# Designing an antibody against an ANR family regulator

The surface this antibody covers is mostly helical, mixing hydrophobic and aromatic side chains with polar and charged ones, and it takes in a few loop residues. It belongs to an ANR family transcriptional regulator from Yersiniaceae.

Target sequence: MAKVYNSKTPKSPSSAFLQLHTKAGALAERSLYRRAAEVWRGGHTSAGLTEQERDLCVHNADLCAGQAKYTGKPES

Starting heavy and light variable domains: VH: EVQLVQSGAEVKKPGESLNISCKASGYTFTYHAIAWVRQLPGKGLEWMGIINPRIETTRYSPSFQGQVTISADKSISTAYLQWRSLKASDSAVYYCARVIMVEYAFDLWGRGTLVTVSS VL: QSVLTQPPSVSGAPGQRVTISCAGSSSSSSGGVYVYWYQQLPGTAPKLLIYGLFLRPSGVPDRFSGSKSGTSASLAITGLQAEDEADYYCQSVIVGNHFRIVFGTGTKVTVL

Every structure here is modeled, and every judgment about binding is a prediction, not a measurement. Antibody residues are marked heavy or light, and numbering runs sequentially along each chain.

## Contacts along target Asp55 to Tyr70

The first design changes light tyrosine 51 to asparagine and light valine 93 to tyrosine. The original residues graze target His21 and rest against target Leu63, respectively. Would you agree that this makes a better binder?

The prediction disagrees: it binds far worse, with no reliable placement on the target. Crowding near target Leu63 or loss of the framework ring could be responsible.

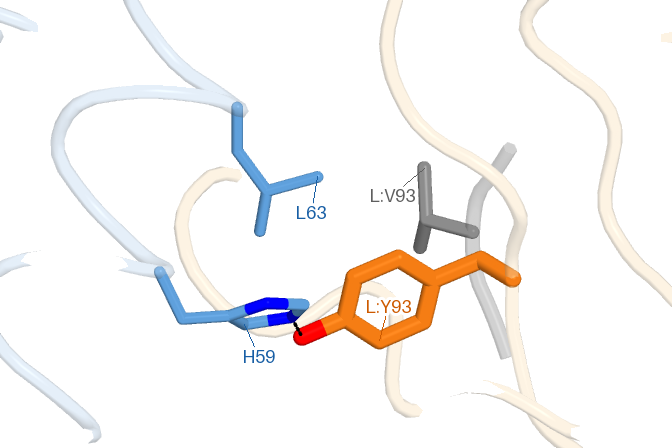
Light valine 93 to tyrosine, with the old side chain gray, the new one orange, and target His59 and Leu63 blue. Throughout, dashed lines are the polar contacts of just the one model drawn; only those that persist from model to model count as bonds in the text.

Light Ser29 hydrogen-bonds to target Asp62. How does changing light serine 29 to glutamate affect affinity?

Predicted affinity is about the same, so serine stays. The glutamate finds no lasting partner, while light Val95 gains contact with target Gly66. The hydrogen bond seems dispensable.

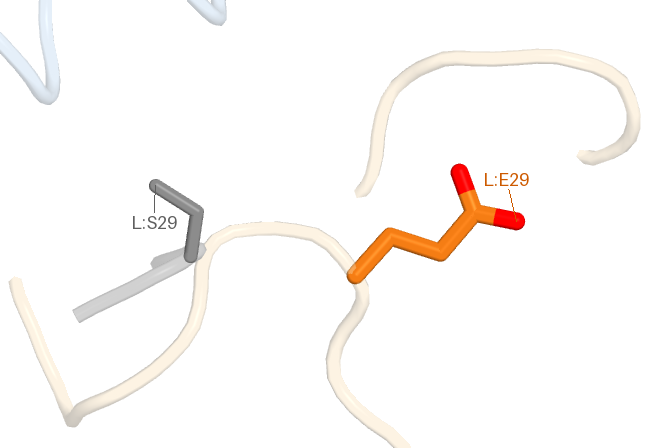
Light serine 29 to glutamate, with the old binder laid onto the new pose.

Heavy Tyr31 touches target Glu29, heavy Val102 meets target Trp40 and Asn60, and heavy Tyr104 hydrogen-bonds to target Gln67. Is binding preserved on changing heavy tyrosine 31 to phenylalanine, valine 102 to aspartate and tyrosine 104 to lysine?

No, predicted binding falls sharply, and no dependable complex emerges. Burying charges where uncharged side chains once packed is a plausible cause.

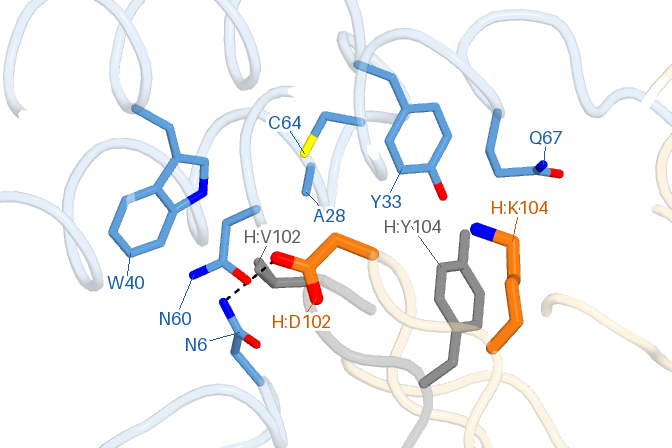
Heavy valine 102 to aspartate and tyrosine 104 to lysine, with target Trp40, Asn60 and Gln67.

Heavy Arg59 lies against target Tyr70, light Ser27 has no regular partner, and light Tyr34 covers target Asp55, Leu56 and His59. What is the verdict on heavy arginine 59 to tyrosine, light serine 27 to threonine and light tyrosine 34 to arginine?

Strongly detrimental, by prediction, with the new contacts uncertain. Arginine may be a poor substitute for the broad ring of light Tyr34, though no change is isolated.

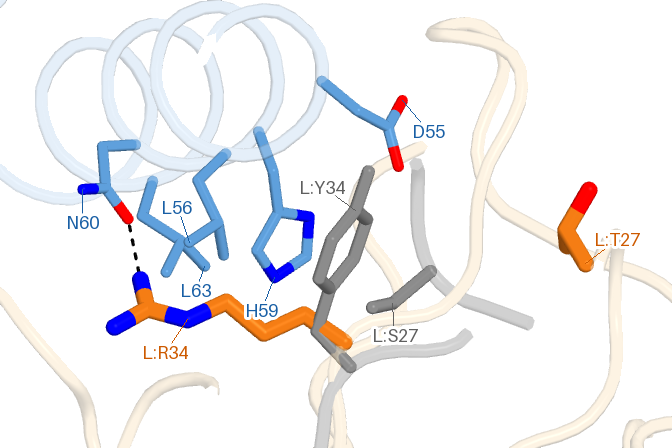
Light tyrosine 34 to arginine and serine 27 to threonine, with target Asp55, Leu56 and His59.

Now take heavy tyrosine 104 to arginine, light serine 27 to lysine and light serine 29 to tyrosine, which replace the hydrogen-bond partners of target Gln67 and Asp62. Does this design bind more tightly?

No, it is predicted to bind much less tightly, and its placement is unclear. A positive charge again replaces heavy Tyr104, suggesting that the neutral ring matters.

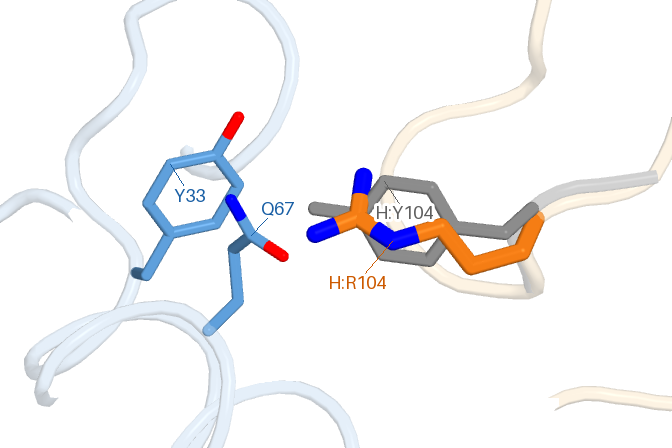
Heavy tyrosine 104 to arginine, with target Tyr33 and Gln67.

## The second and third light-chain loops

Light Leu55 sits against target Pro13. Would you agree that light leucine 55 to arginine improves the binder?

The prediction says otherwise: binding is worse, with no settled arrangement. Proline offers a nonpolar ring, which probably suits leucine better than a charged side chain.

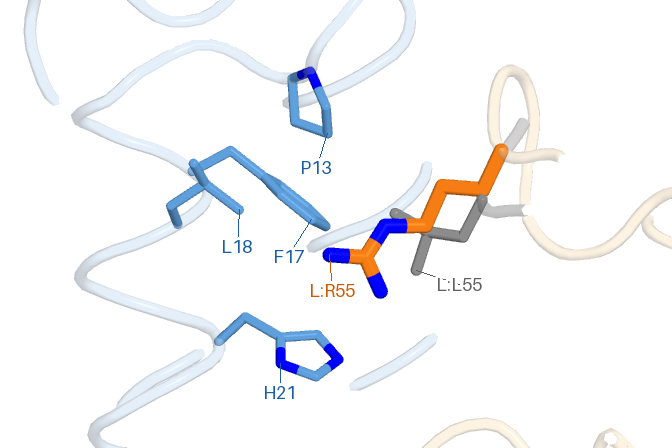
Light leucine 55 to arginine, with target Pro13, Phe17, Leu18 and His21.

Light Val93 touches target Leu63, and light Asn97 makes a backbone hydrogen bond with target Tyr70. What do light valine 93 to isoleucine and asparagine 97 to glycine do to affinity?

Predicted affinity decreases, so the start remains the best design so far. The contacts are unresolved, but isoleucine may crowd the site, or glycine may loosen the loop.

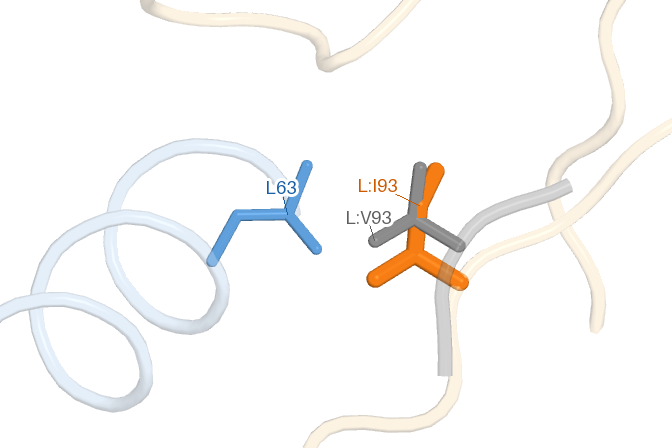
Light valine 93 to isoleucine, with target Leu63.

## The patches around target Tyr33 and Leu56

Heavy Met101 rests on target Ala28 and Tyr33. Is binding preserved with heavy methionine 101 to proline?

It is predicted to be preserved and improved, and the change is carried forward. Proline meets target Ala28 and Glu29. Heavy Val102 trades target Asn60 for His21 and Ala24, and heavy Tyr104 reaches target Leu63. Proline's restricted backbone may hold the loop in a better-fitting shape.

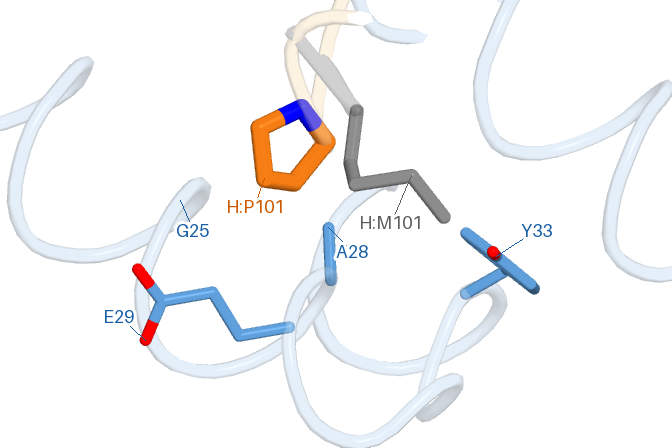
Heavy methionine 101 to proline, with target Ala28, Glu29 and Tyr33.

Heavy Tyr31 touches target Glu29, heavy Asn52 hydrogen-bonds to target Ser31 and Tyr33, and heavy Glu103 to target His21. What is the verdict on heavy tyrosine 31 to phenylalanine, asparagine 52 to histidine and glutamate 103 to aspartate?

Detrimental to predicted binding. The antibody shifts, and phenylalanine and aspartate keep the old partners, but histidine only brushes target Tyr33 and Tyr70. Losing the asparagine's hydrogen bonds is a likely cost.

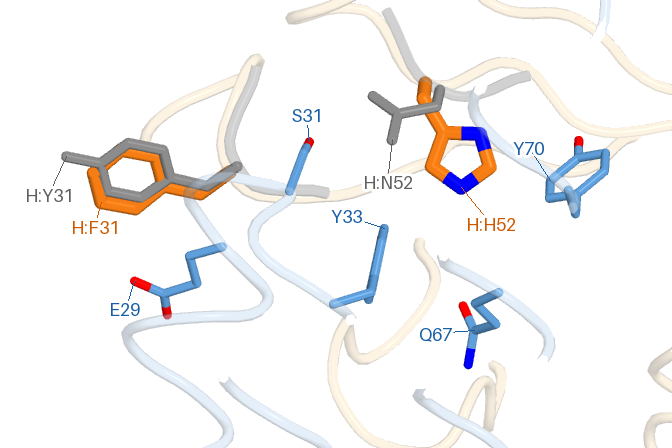
Heavy asparagine 52 to histidine and tyrosine 31 to phenylalanine, with target Glu29, Ser31 and Tyr33.

Light Tyr34 now contacts target Leu56 and His59, and light Phe54 contacts target Pro13 and Glu53. Do light tyrosine 34 to arginine and phenylalanine 54 to tyrosine tighten binding?

No, computed binding is far weaker, without a trustworthy structure. Both designs with light Arg34 fare badly, which casts suspicion on it, although the added hydroxyl could also hurt.

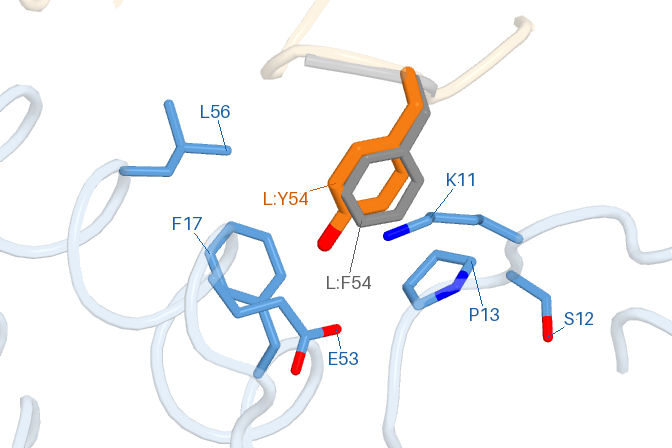
Light phenylalanine 54 to tyrosine, laid onto the earlier design's pose, with target Pro13, Glu53 and Leu56.

Heavy Tyr31 lies against target Glu29, while heavy Ala33 makes no lasting contact. Would you agree that heavy tyrosine 31 to threonine with alanine 33 to tryptophan beats the best design so far?

The prediction agrees, and both changes are kept. Threonine still touches target Glu29, and tryptophan meets target Tyr33 and Gln67. The antibody shifts, bringing heavy Val102 off target His21 and onto Tyr33, Leu63 and Cys64. The large ring may fill empty space, though the two changes are not separated.

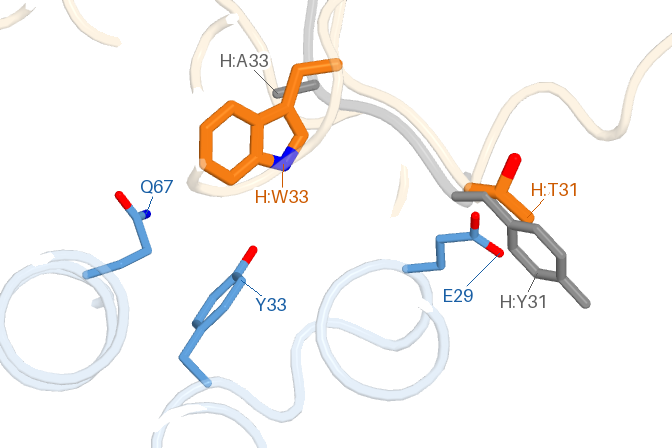
Heavy tyrosine 31 to threonine and alanine 33 to tryptophan, with target Glu29, Tyr33 and Gln67.

Heavy Ile55 now only skims target Ser31 and Thr71. How does heavy isoleucine 55 to glutamate affect affinity?

No discernible effect is predicted, and isoleucine stays. Glutamate grazes the same residues and target Tyr33, while heavy Asn52 loses its hydrogen bond to target Ser31. Such a loosely packed site can probably leave a charge in water.

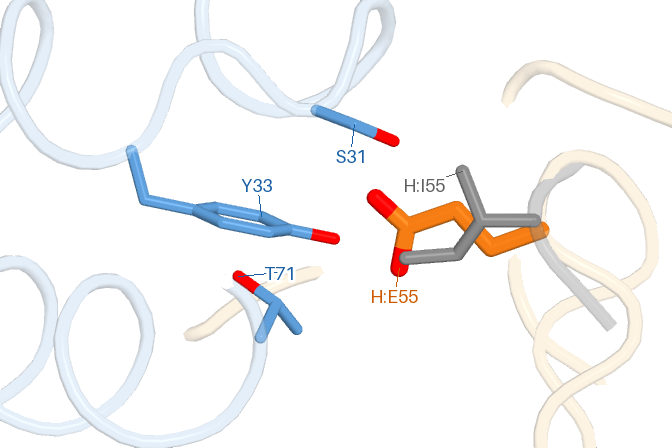
Heavy isoleucine 55 to glutamate, with target Ser31, Tyr33 and Thr71.

## Around the second light-chain loop

Light Phe54 nestles among target Thr9, Pro10, Pro13, Phe17, Glu53 and Leu56, and light Leu55 touches target Pro13 and His21. Is binding preserved with light phenylalanine 54 to tryptophan and leucine 55 to aspartate?

No, predicted binding is greatly reduced, and the fit is undetermined. As with arginine earlier, a charge replacing light Leu55 probably suits this largely nonpolar patch poorly. Tryptophan may also be too large.

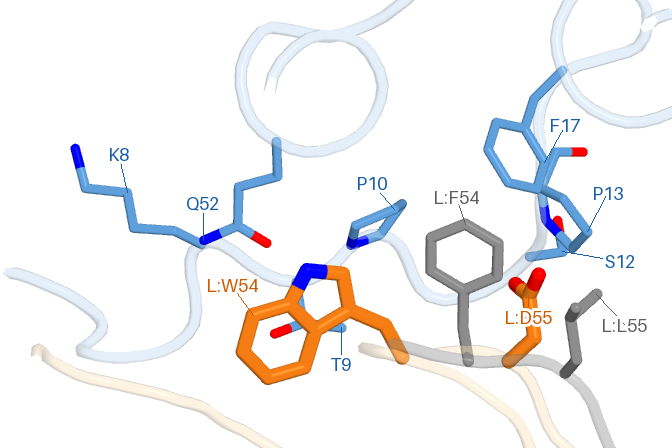
Light phenylalanine 54 to tryptophan and leucine 55 to aspartate, laid onto the earlier design's pose, with target Pro10, Pro13 and Phe17.

Light Leu53 leans on target Gln52. What is the verdict on light leucine 53 to tyrosine?

Neutral, by prediction, so this design is set aside. The new tyrosine and light Tyr34 both hydrogen-bond to target Asp55, but light Phe54 loses target Pro13 and Phe17. Polar gains may be offset by lost packing.

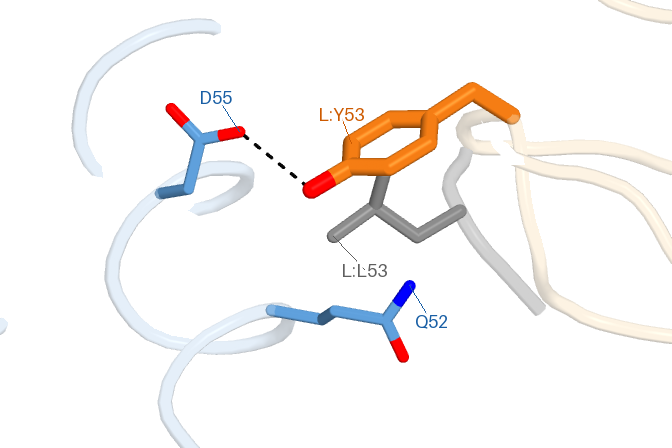
Light leucine 53 to tyrosine, with target Gln52 and Asp55 and the old binder laid onto the new pose.

Light Gly31 has no stable partner, light Leu53 meets target Gln52, and light Val95 just reaches target Leu63. Do light glycine 31 to serine, leucine 53 to tyrosine and valine 95 to isoleucine give tighter binding?

No, modeled binding is about as tight, and the design is not adopted. In a shifted complex, serine brushes target His59, tyrosine hydrogen-bonds to target Asp55, and isoleucine covers target Leu63 and Gly66. Light Phe54 again loses target Pro13 and Phe17, perhaps canceling the gains.

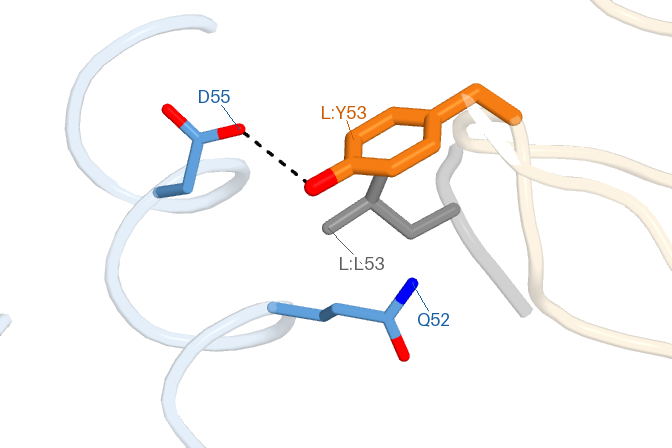
Light leucine 53 to tyrosine beside target Gln52 and Asp55, with the old binder overlaid on the new pose.

Heavy Glu103 hydrogen-bonds to target His21, light Leu53 touches target Gln52, and light Pro57 has no consistent contact. Would you agree that heavy glutamate 103 to aspartate, light leucine 53 to tyrosine and light proline 57 to alanine make a better binder?

The prediction agrees, and all three are kept. Aspartate retains the bond to target His21, and tyrosine bonds to target Asp55. As the antibody shifts, heavy Ile55 regains target Ser31, and heavy Val102 leaves target Tyr33, Leu63 and Cys64 for His21 and Ala24. Tyrosine alone is neutral and aspartate also appears in a poorer design, so the combination may matter. The contacts do not single out a cause.

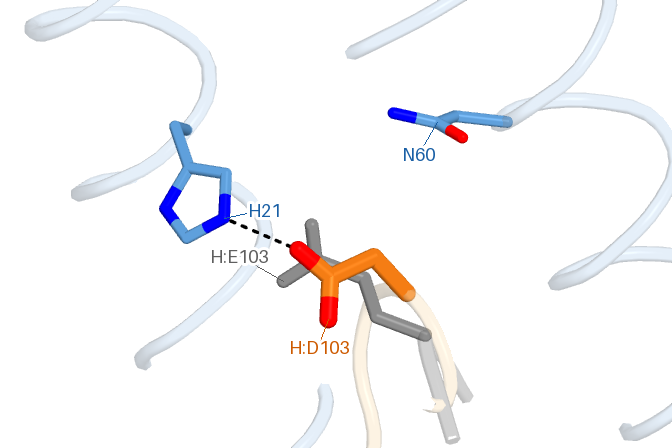
Heavy glutamate 103 to aspartate, with target His21 and Asn60.

## The whole interface

This last design is the best overall and is predicted to bind far better than the start. It carries heavy Thr31, Trp33, Pro101 and Asp103, with light Tyr53 and Ala57.

Its sequence: VH: EVQLVQSGAEVKKPGESLNISCKASGYTFTTHWIAWVRQLPGKGLEWMGIINPRIETTRYSPSFQGQVTISADKSISTAYLQWRSLKASDSAVYYCARVIPVDYAFDLWGRGTLVTVSS VL: QSVLTQPPSVSGAPGQRVTISCAGSSSSSSGGVYVYWYQQLPGTAPKLLIYGYFLRASGVPDRFSGSKSGTSASLAITGLQAEDEADYYCQSVIVGNHFRIVFGTGTKVTVL

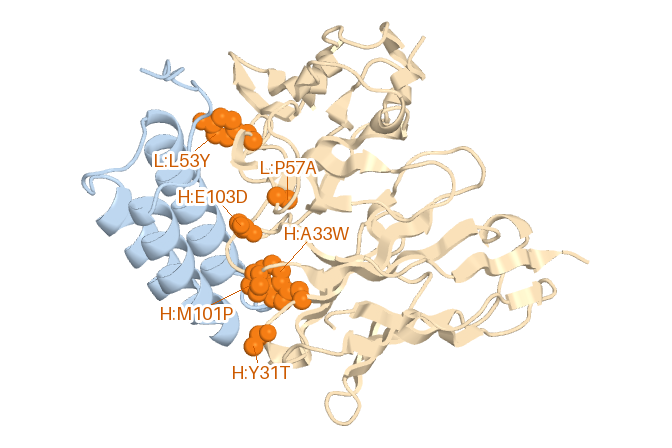
The final complex, with the target pale blue, the binder pale orange, and side chains that differ from the start as orange spheres.

On the heavy chain, the predictions favor aromatic rings at 33 and 104 around target Tyr33, Leu63 and Gln67, proline at 101, and a small nonpolar residue at 102 beside target Trp40. Heavy Asn52 and an acid at heavy 103 supply hydrogen bonds to target Ser31, Tyr33 and His21.

On the light chain, they favor tyrosine at 34 facing target Asp55 and His59, with phenylalanine at 54 and leucine at 55 over the patch around target Pro13 and Leu56. Light 29 and heavy 55 tolerate glutamate, and extra hydrogen bonds to target Asp55 are not enough on their own.

The predictions disfavor charge at light 55. With less certainty, because these changes come in groups, they also disfavor charge at heavy 102, heavy 104 or light 34, histidine at heavy 52, and larger side chains at light 54 or 93.